# Changes to a nanobody directed at a phage head-tail adaptor

A phenylalanine on a helix of the target, surrounded by aromatic and polar side chains of the binder, was the most distinctive residue of the site. The target was a phage head-tail adaptor from Lacticaseibacillus, possibly a single domain of it, and the binder was a nanobody of 123 residues. All structures and binding outcomes were computed, and none was measured.

Target sequence: MNDWSEDVTLVDSVIVPDEYGNQVPTETHRVVQASKREIAMNEFYTAAQAGIRPAVELIIHTFEYEGEQVMIYKGQRYSLIRTYQRNDDELEIYLEQKVSDDGN

Starting nanobody: EVQLLESGGGEVQPGGSLRLSCAASGFTFSDYWMSWYRQAPGKQREWVSTIKTDGRTYYAESVKGRFTISRDNAKNTLYLQMSSLRAEDTAVYYCATTGYYIIPVPGDPRIYWGQGTLVTVKP

Modelled complex:
Amino acid sequence: MNDWSEDVTLVDSVIVPDEYGNQVPTETHRVVQASKREIAMNEFYTAAQAGIRPAVELIIHTFEYEGEQVMIYKGQRYSLIRTYQRNDDELEIYLEQKVSDDGN
Amino acid sequence: EVQLLESGGGEVQPGGSLRLSCAASGFTFSDYWMSWYRQAPGKQREWVSTIKTDGRTYYAESVKGRFTISRDNAKNTLYLQMSSLRAEDTAVYYCATTGYYIIPVPGDPRIYWGQGTLVTVKP
Repeated sequence: MNDWSEDVTLVDSVIVPDEYGNQVPTETHRVVQASKREIAMNEFYTAAQAGIRPAVELIIHTFEYEGEQVMIYKGQRYSLIRTYQRNDDELEIYLEQKVSDDGN
Repeated sequence: EVQLLESGGGEVQPGGSLRLSCAASGFTFSDYWMSWYRQAPGKQREWVSTIKTDGRTYYAESVKGRFTISRDNAKNTLYLQMSSLRAEDTAVYYCATTGYYIIPVPGDPRIYWGQGTLVTVKP
């Protein structure tokens, strides 16, 4: 069941000229409604102990996804790993957060 | 500050019609996608319809052909024309915004929700 109680930001970029005419890559954010698929807290704890990146599964409206590869969820940046279209309206998205050895 | 104020709810017989309005303020209305959601008592919130800034519209399967979303950017108002209403359409209806930002923009990228308007379709 989808409750649409979550927010997720779809992140992309555009090139815009600055006031001097330089072409500057500029990030765009589009905040959309989402529903959370359950990932149990013990699964998150176990993955962190093993050094595996945290994962989040969300459902967004299919028509809102425009090919973005980066998402922000609860203040954290995630890479979009895969999508699965459930039906005409619902798109499952699978997100993983990079956990870098160098803190990146 | 952003405000979304729904109106137009009420009681209606099955097969009847209602028009919901959502008056928006505190942002540049024409720049935002707008949506309707609904929540029946004891049920989870359900998406109804979305209208994009370019005029494209999308509908949940359960309301296609019966509901029409529209907007009037000069009046900062979102509409939902509902027809052929059924008992299962009984719910509180909410309007919402979908934000779009080009970074760096100071501020808070938020989906904002209205307070809701009750639609009751008599059994």

Residues were numbered sequentially along each chain, not by an antibody scheme. In the starting model, that phenylalanine, target F63, lay against the binder's framework residue W47 and its CDR2 residues T50, K52 and Y58. CDR3 ran alongside a target strand, where binder G99, Y101 and I103 formed backbone hydrogen bonds with target V31, H29 and E27, respectively. Each step changed the best nanobody so far, called the template, and was judged against it.

## Step 1: K to Y at position 52

Changing K to Y at position 52 appeared to impair predicted binding to the target. In the template, this CDR2 lysine rested against target F63, hydrogen-bonded to its backbone and formed a salt bridge with target E66. The variant could not be placed reliably, but tyrosine has no positive charge, so loss of the salt bridge was a plausible cause. The lysine was kept.

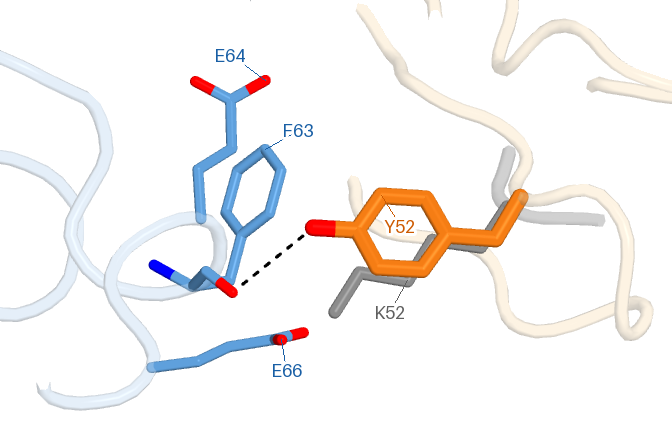
K to Y at position 52, with the old side chain in gray, the new one in orange and target F63, E64 and E66 in blue. Here and below, any dashes link polar atoms that lie close in one sampled model; some don't hold up in repeat predictions, and the text doesn't count them.

## Step 2: Y to N at position 58

Following the change of Y to N at position 58, the modelled complex was far less stable. The CDR2 tyrosine had leaned on target F63, pairing one aromatic ring with another. Asparagine is small and polar and probably covered the phenylalanine poorly, although the new model was too uncertain to show this. The change was dropped.

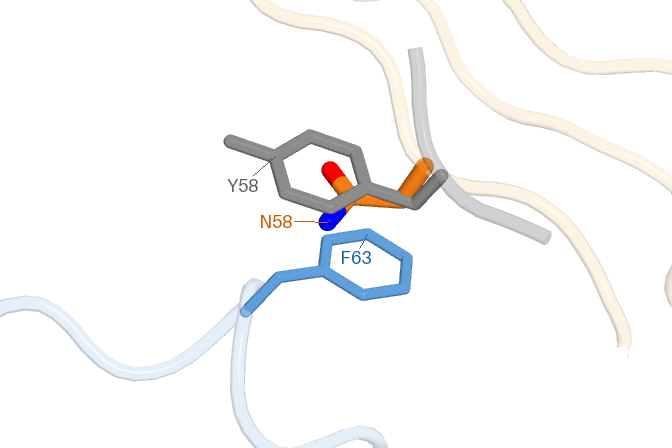
Y to N at position 58, beside target F63.

## Step 3: Y to L at position 58

The change of Y to L at position 58 was predicted to render the binder much less potent than the template. No dependable arrangement of the complex emerged. Leucine is hydrophobic but branched, which suggested that nonpolar character alone could not replace the flat tyrosine ring against target F63. The template stayed the same.

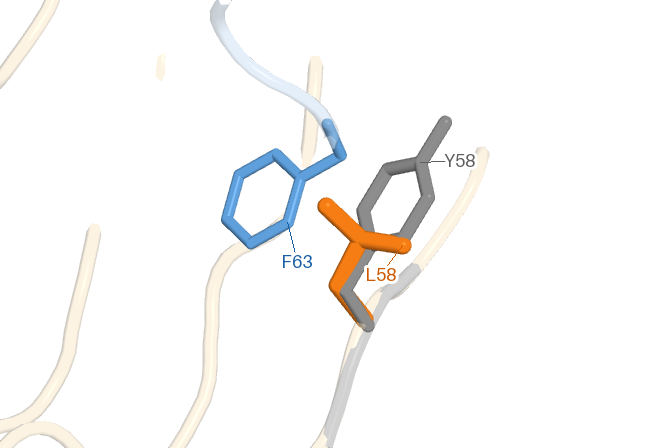
Y to L at position 58 near target F63, with the variant laid onto the template's pose.

## Step 4: K to W at position 52 and I to K at position 103

With K to W at position 52 and I to K at position 103, computed binding became far worse. The first change removed the charge that paired with target E66. The second replaced a CDR3 isoleucine that had lain across target E27 and H29. A lysine near E27 might have seemed favorable, but the variant's contacts could not be established and the two effects could not be separated. Neither change was retained.

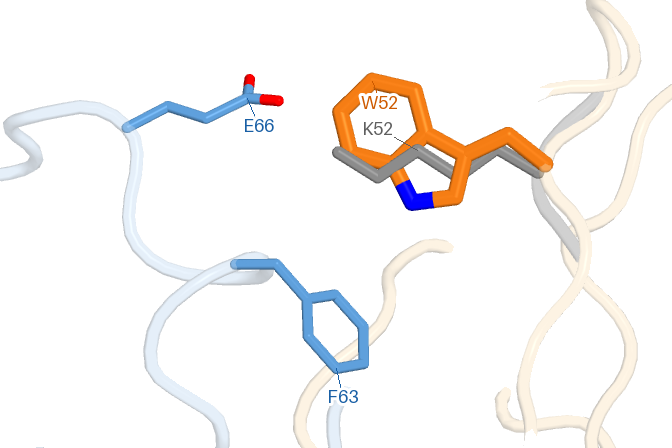
K to W at position 52 near target F63 and E66, with the variant superimposed on the template's pose.

## Step 5: Y to A at position 58 and G to Y at position 99

Together, Y to A at position 58 and G to Y at position 99 appeared to weaken modelled binding. The alanine still touched target F63. The new CDR3 tyrosine lay against target R30, but the glycine's backbone hydrogen bond to target V31 was gone.

Elsewhere, binder R56 gained contact with target F63 and a salt bridge to E66, and binder Y100 gained a backbone hydrogen bond to target H29. Binder Y37 lost its contact with target W4 and its hydrogen bond to H61, while binder W47 parted from target F63. The gains apparently did not repay the losses, and both changes were discarded.

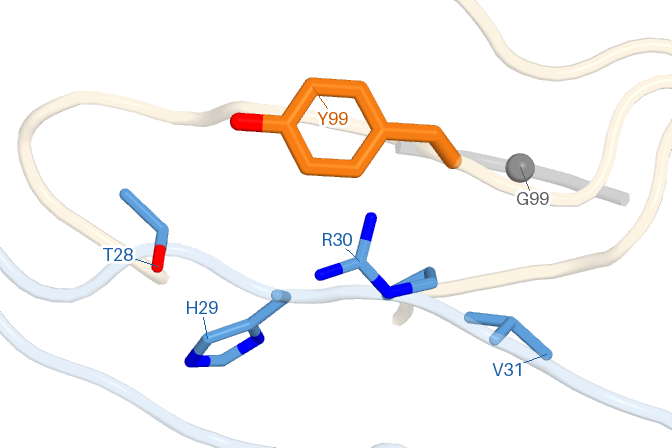
G to Y at position 99, with target T28, H29, R30 and V31.

## Step 6: Y to F at position 58 and G to Y at position 99

After Y to F at position 58 and G to Y at position 99, the complex was predicted to be much less stable, and its geometry was uncertain. Phenylalanine preserved the ring that had met target F63 and lacked only the hydroxyl, yet this pair fared worse than the alanine pair of step 5. A bulky residue 99 may have disturbed backbone pairing with target V31, but the contacts did not explain the difference between the steps. The template was unchanged.

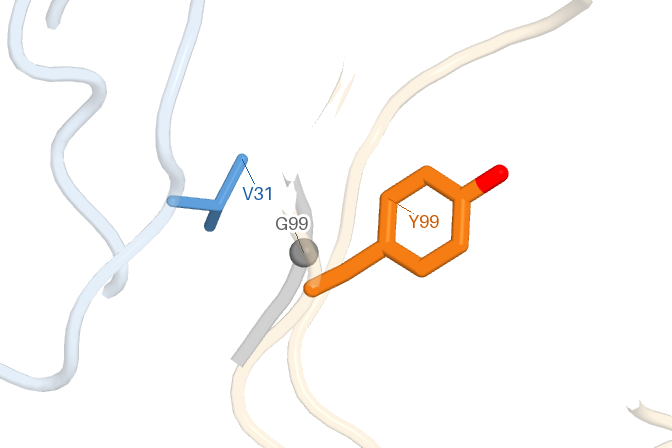
G to Y at position 99, next to target V31.

## Step 7: Y to R at position 58 and I to K at position 111

Y to R at position 58, combined with I to K at position 111, was expected to leave the binder less potent than the template. The CDR3 isoleucine had sat against target D7, V31, V32 and Q33, and the tyrosine against target F63. Both changes brought charge to partly nonpolar surfaces, a possible penalty that could not be checked without a trustworthy model. Neither was carried forward.

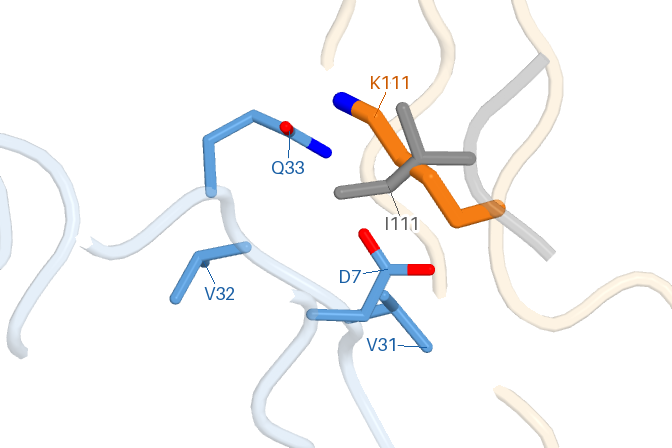
I to K at position 111, with target D7, V31, V32 and Q33.

## Step 8: G to W at position 99 and I to T at position 103

For G to W at position 99 and I to T at position 103, predicted binding got worse. The original residues had bonded through their backbones to target V31 and E27, respectively. Tryptophan may have crowded the strand, and threonine offered less nonpolar surface to target E27 and H29, but the variant's placement remained unresolved. The pair was set aside.

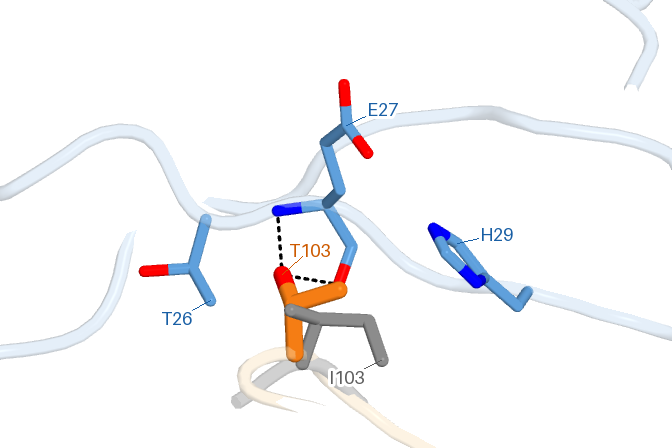
I to T at position 103, with target T26, E27 and H29.

## Step 9: A to P at position 96

Changing A to P at position 96 appeared to impair computed binding severely. The alanine, at the base of CDR3, had only grazed target Q33, so lost contact hardly accounted for the result, and the variant had no well-defined binding mode. Proline restricts the backbone and lacks an amide hydrogen, and it may have distorted the strand leading into the loop. The alanine stayed.

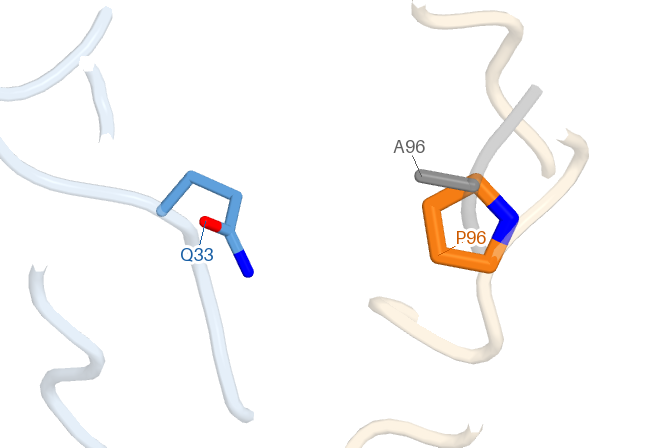
A to P at position 96, near target Q33.

## Step 10: I to P at position 111

Following I to P at position 111, the modelled complex was less stable. Where isoleucine had reached target D7, V31, V32 and Q33, proline met only V31. Binder W33 also lost contact with target E64, and binder Y37 lost both target W4 and its hydrogen bond to target H61. The compact ring seemed too small to cover this patch, and the change was not kept.

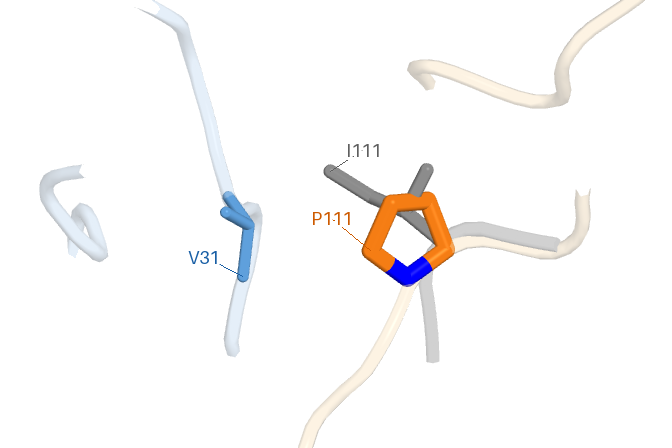
I to P at position 111 beside target V31, with the old binder laid onto the new pose.

## Step 11: K to L at position 52

K to L at position 52 was predicted to make the binder far less potent than the template. The model gave no credible placement. Leucine could supply neither the hydrogen bond to the backbone of target F63 nor the salt bridge to E66, which pointed again to the lysine's charged tip as important. The template was retained.

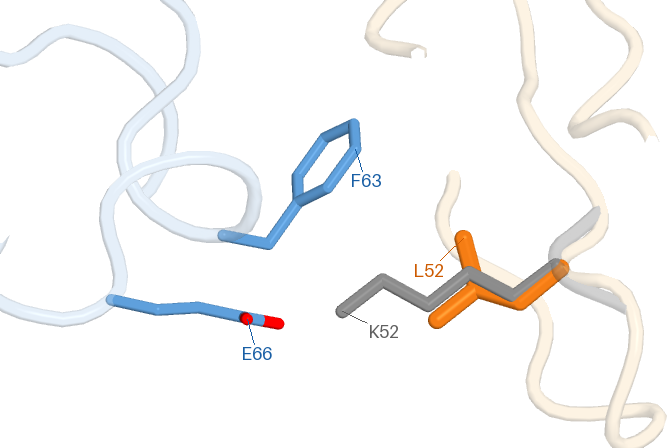
K to L at position 52 near target F63 and E66, with the variant overlaid on the template's pose.

## Step 12: K to R at position 52 and Y to N at position 101

When it came to K to R at position 52 and Y to N at position 101, predicted binding fell sharply, and the new contacts could not be read with confidence. Arginine kept the charge that had paired with target E66, but in a broader group. Asparagine removed the CDR3 ring that had rested on target H29. Either change could have been responsible, and both were dropped.

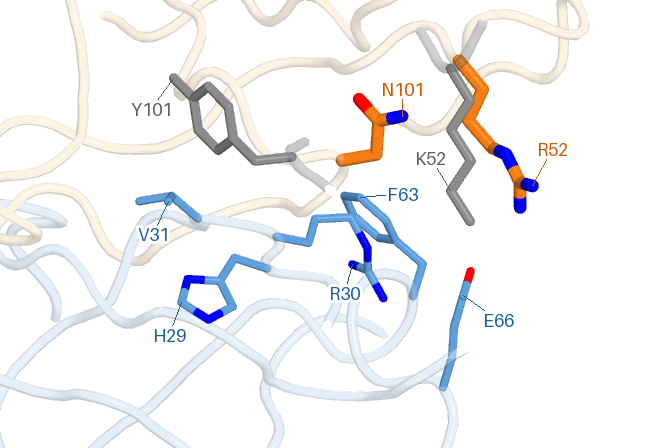
Y to N at position 101 and K to R at position 52, laid onto the template's pose, with target H29, R30, V31, F63 and E66.

## Step 13: P to D at position 109

Changing P to D at position 109 appeared to have essentially no effect on predicted binding. The CDR3 proline had touched target V31, whereas the aspartate lay against target H29 and hydrogen-bonded to it. A nonpolar contact seemed to have been traded for a polar one of similar worth. The template kept its proline.

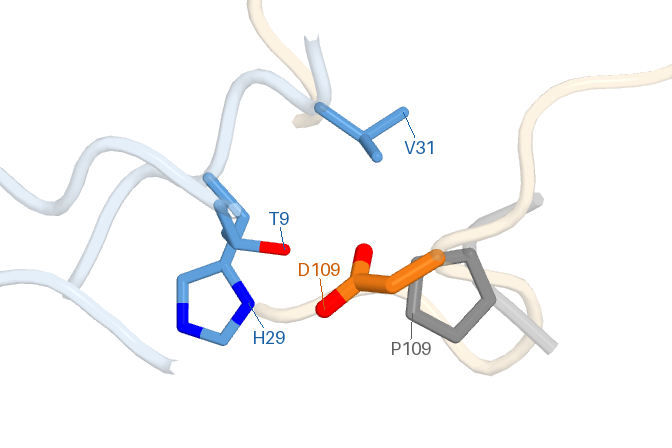
P to D at position 109, with target T9, H29 and V31.

## Step 14: I to M at position 111

After I to M at position 111, the computed complex was less stable. Methionine held on to target V31 but not D7, V32 or Q33. Binder W33 gained contact with target F63, while binder Q44 left target M1 and binder Y37 lost target W4 and its hydrogen bond to H61. A flexible, unbranched chain apparently fitted the patch less well despite being hydrophobic, and it was not adopted.

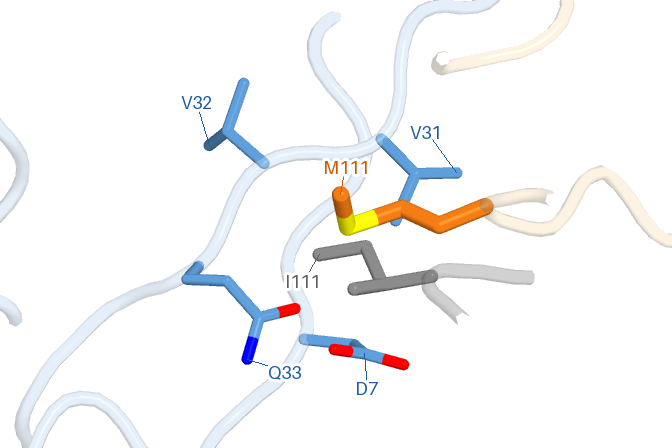
I to M at position 111, with target D7, V31, V32 and Q33.

## Step 15: T to P at position 98 and I to G at position 102

T to P at position 98 with I to G at position 102 was expected to render the binder much less potent than the template. These CDR3 residues had contacted target V32 and T26, respectively. Proline may have bent the backbone just before the strand pairing, while glycine removed a side chain and may have loosened the loop. No reliable structure was available to test either idea, and the pair was rejected.

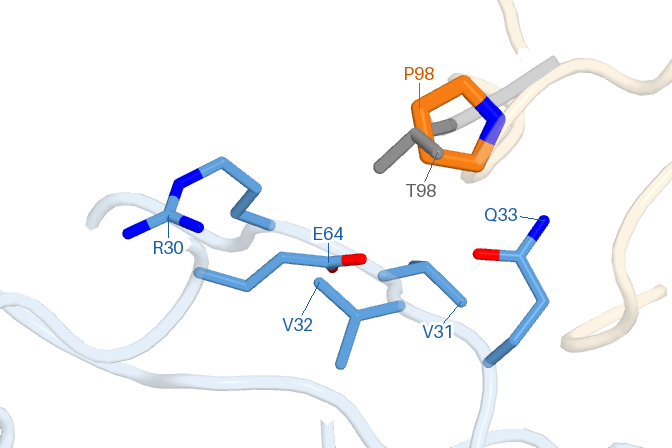
T to P at position 98, laid onto the template's pose, with target R30, V31, V32, Q33 and E64.

## Step 16: G to F at position 99 and I to L at position 111

With G to F at position 99 and I to L at position 111, modelled binding became far worse and the binder's position was ill defined. As in earlier steps, an aromatic residue replaced the glycine that paired with target V31 and may have crowded the strand. However, leucine also altered the shape facing target V31, V32 and Q33, so the cause was not isolated. The starting design remained the template.

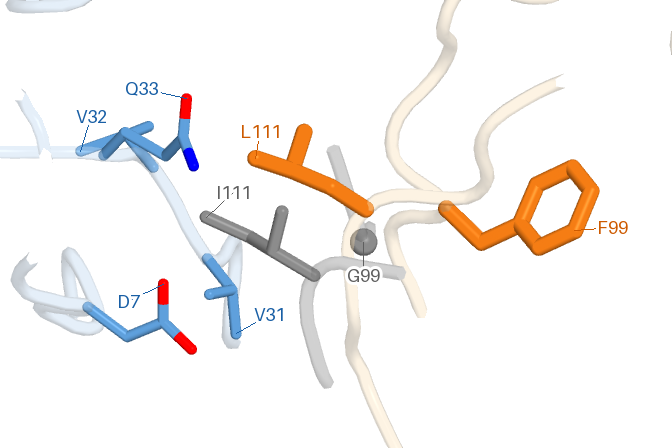
I to L at position 111 and G to F at position 99, with target D7, V31, V32 and Q33.

## Step 17: T to A at position 50 and T to Y at position 98

Together, T to A at position 50 and T to Y at position 98 appeared to improve predicted binding. The CDR2 alanine touched target F63 as threonine had. The tyrosine kept the contact with target V32 and extended to F63 and E64, hydrogen-bonding to the glutamate. Binder Y37 lost its hydrogen bond to target H61, and binder I111 its contact with target D7.

A long ring tipped with a hydroxyl plausibly suited the mixed nonpolar and acidic surface between strand and helix, although neither change was tested alone. The variant became the template.

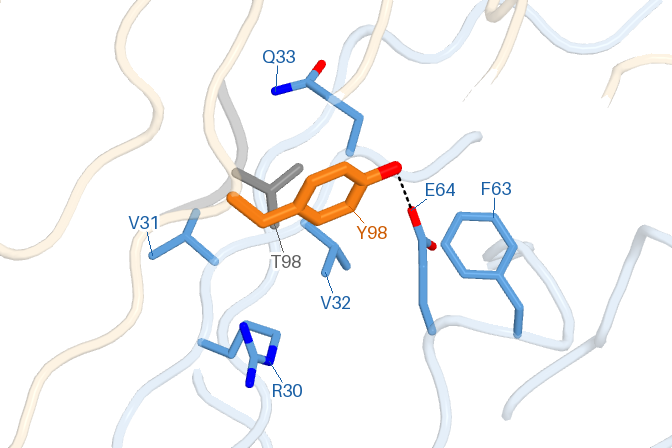
T to Y at position 98, with target R30, V31, V32, Q33, F63 and E64.

## Step 18: T to S at position 97

Following T to S at position 97, the complex was predicted to be more stable. Neither residue made steady contact with the target, so the contacts did not explain the gain. Removing a methyl group near the base of CDR3 may have let the loop settle more comfortably. The serine was carried into the template.

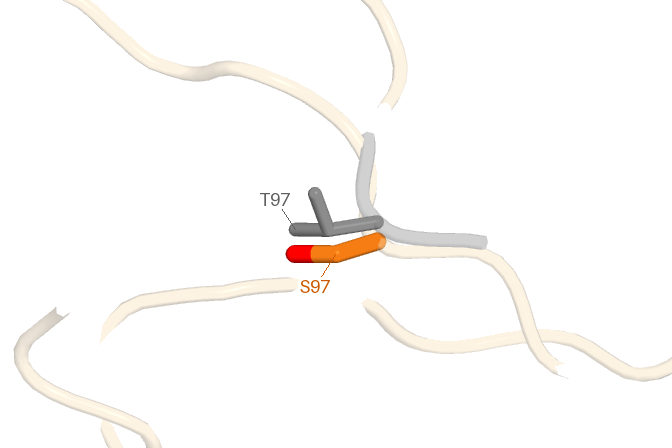
T to S at position 97, with no target residue close enough to be drawn.

## Step 19: A to T at position 50 and I to W at position 111

A to T at position 50 and I to W at position 111 were predicted to render the binder more potent than the template. The restored threonine still met target F63. Tryptophan lay over target V31, V32 and Q33, as isoleucine had, and binder I102 picked up contact with target T26. The broad indole may have covered this patch more fully, though its share of the gain was not isolated. Both changes were kept.

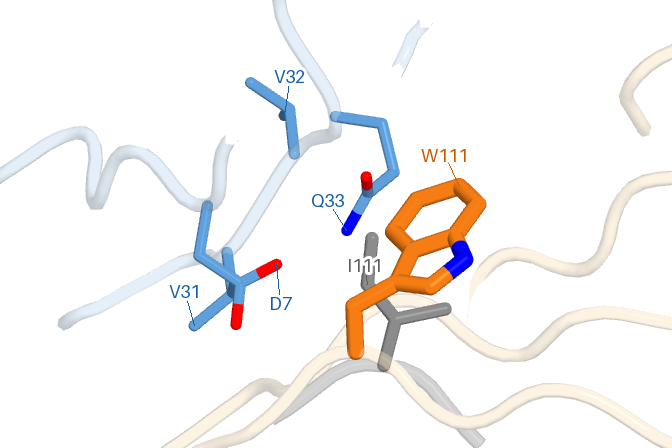
I to W at position 111, with target D7, V31, V32 and Q33.

## The final design and what the target favored

The design from step 19 was the best overall, with a confidently modelled interface and far better predicted binding than the start. Its net changes were T to S at position 97, T to Y at position 98 and I to W at position 111.

Final nanobody: EVQLLESGGGEVQPGGSLRLSCAASGFTFSDYWMSWYRQAPGKQREWVSTIKTDGRTYYAESVKGRFTISRDNAKNTLYLQMSSLRAEDTAVYYCASYGYYIIPVPGDPRWYWGQGTLVTVKP

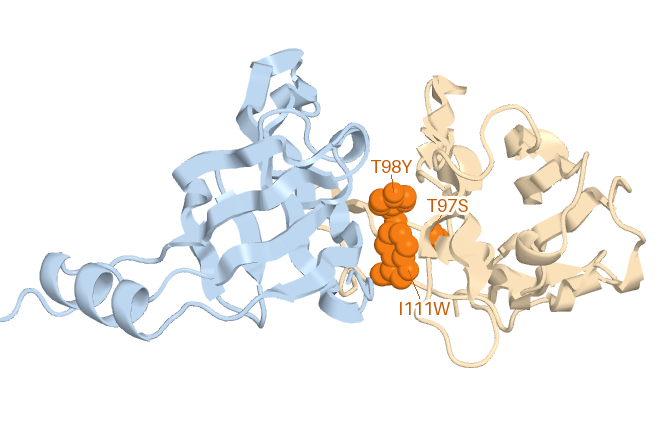
The whole final complex, with the target in pale blue, the binder in pale orange and the side chains that differ from the start as orange spheres.

Around target F63 and E66, the predictions favored lysine at binder position 52, for its hydrogen bond and salt bridge, and tyrosine at position 58. Binder W47 and T50 also bordered the phenylalanine, and binder R56 paired with the glutamate. Every variant that replaced K52 or Y58 lost ground, although the most conservative replacements were tried only alongside other changes.

Along the target strand, the models favored backbone pairing through binder G99, Y101 and I103. They also favored designs with a tyrosine at position 98 reaching target E64, a small serine at position 97, and a broad hydrophobic side chain at position 111 spanning target V31 to Q33. Position 109 accepted either proline or aspartate. The predictions argued against proline at position 96 or 111 and methionine at 111 and, on the evidence of paired changes only, against proline at 98, lysine at 111 and aromatic side chains at 99.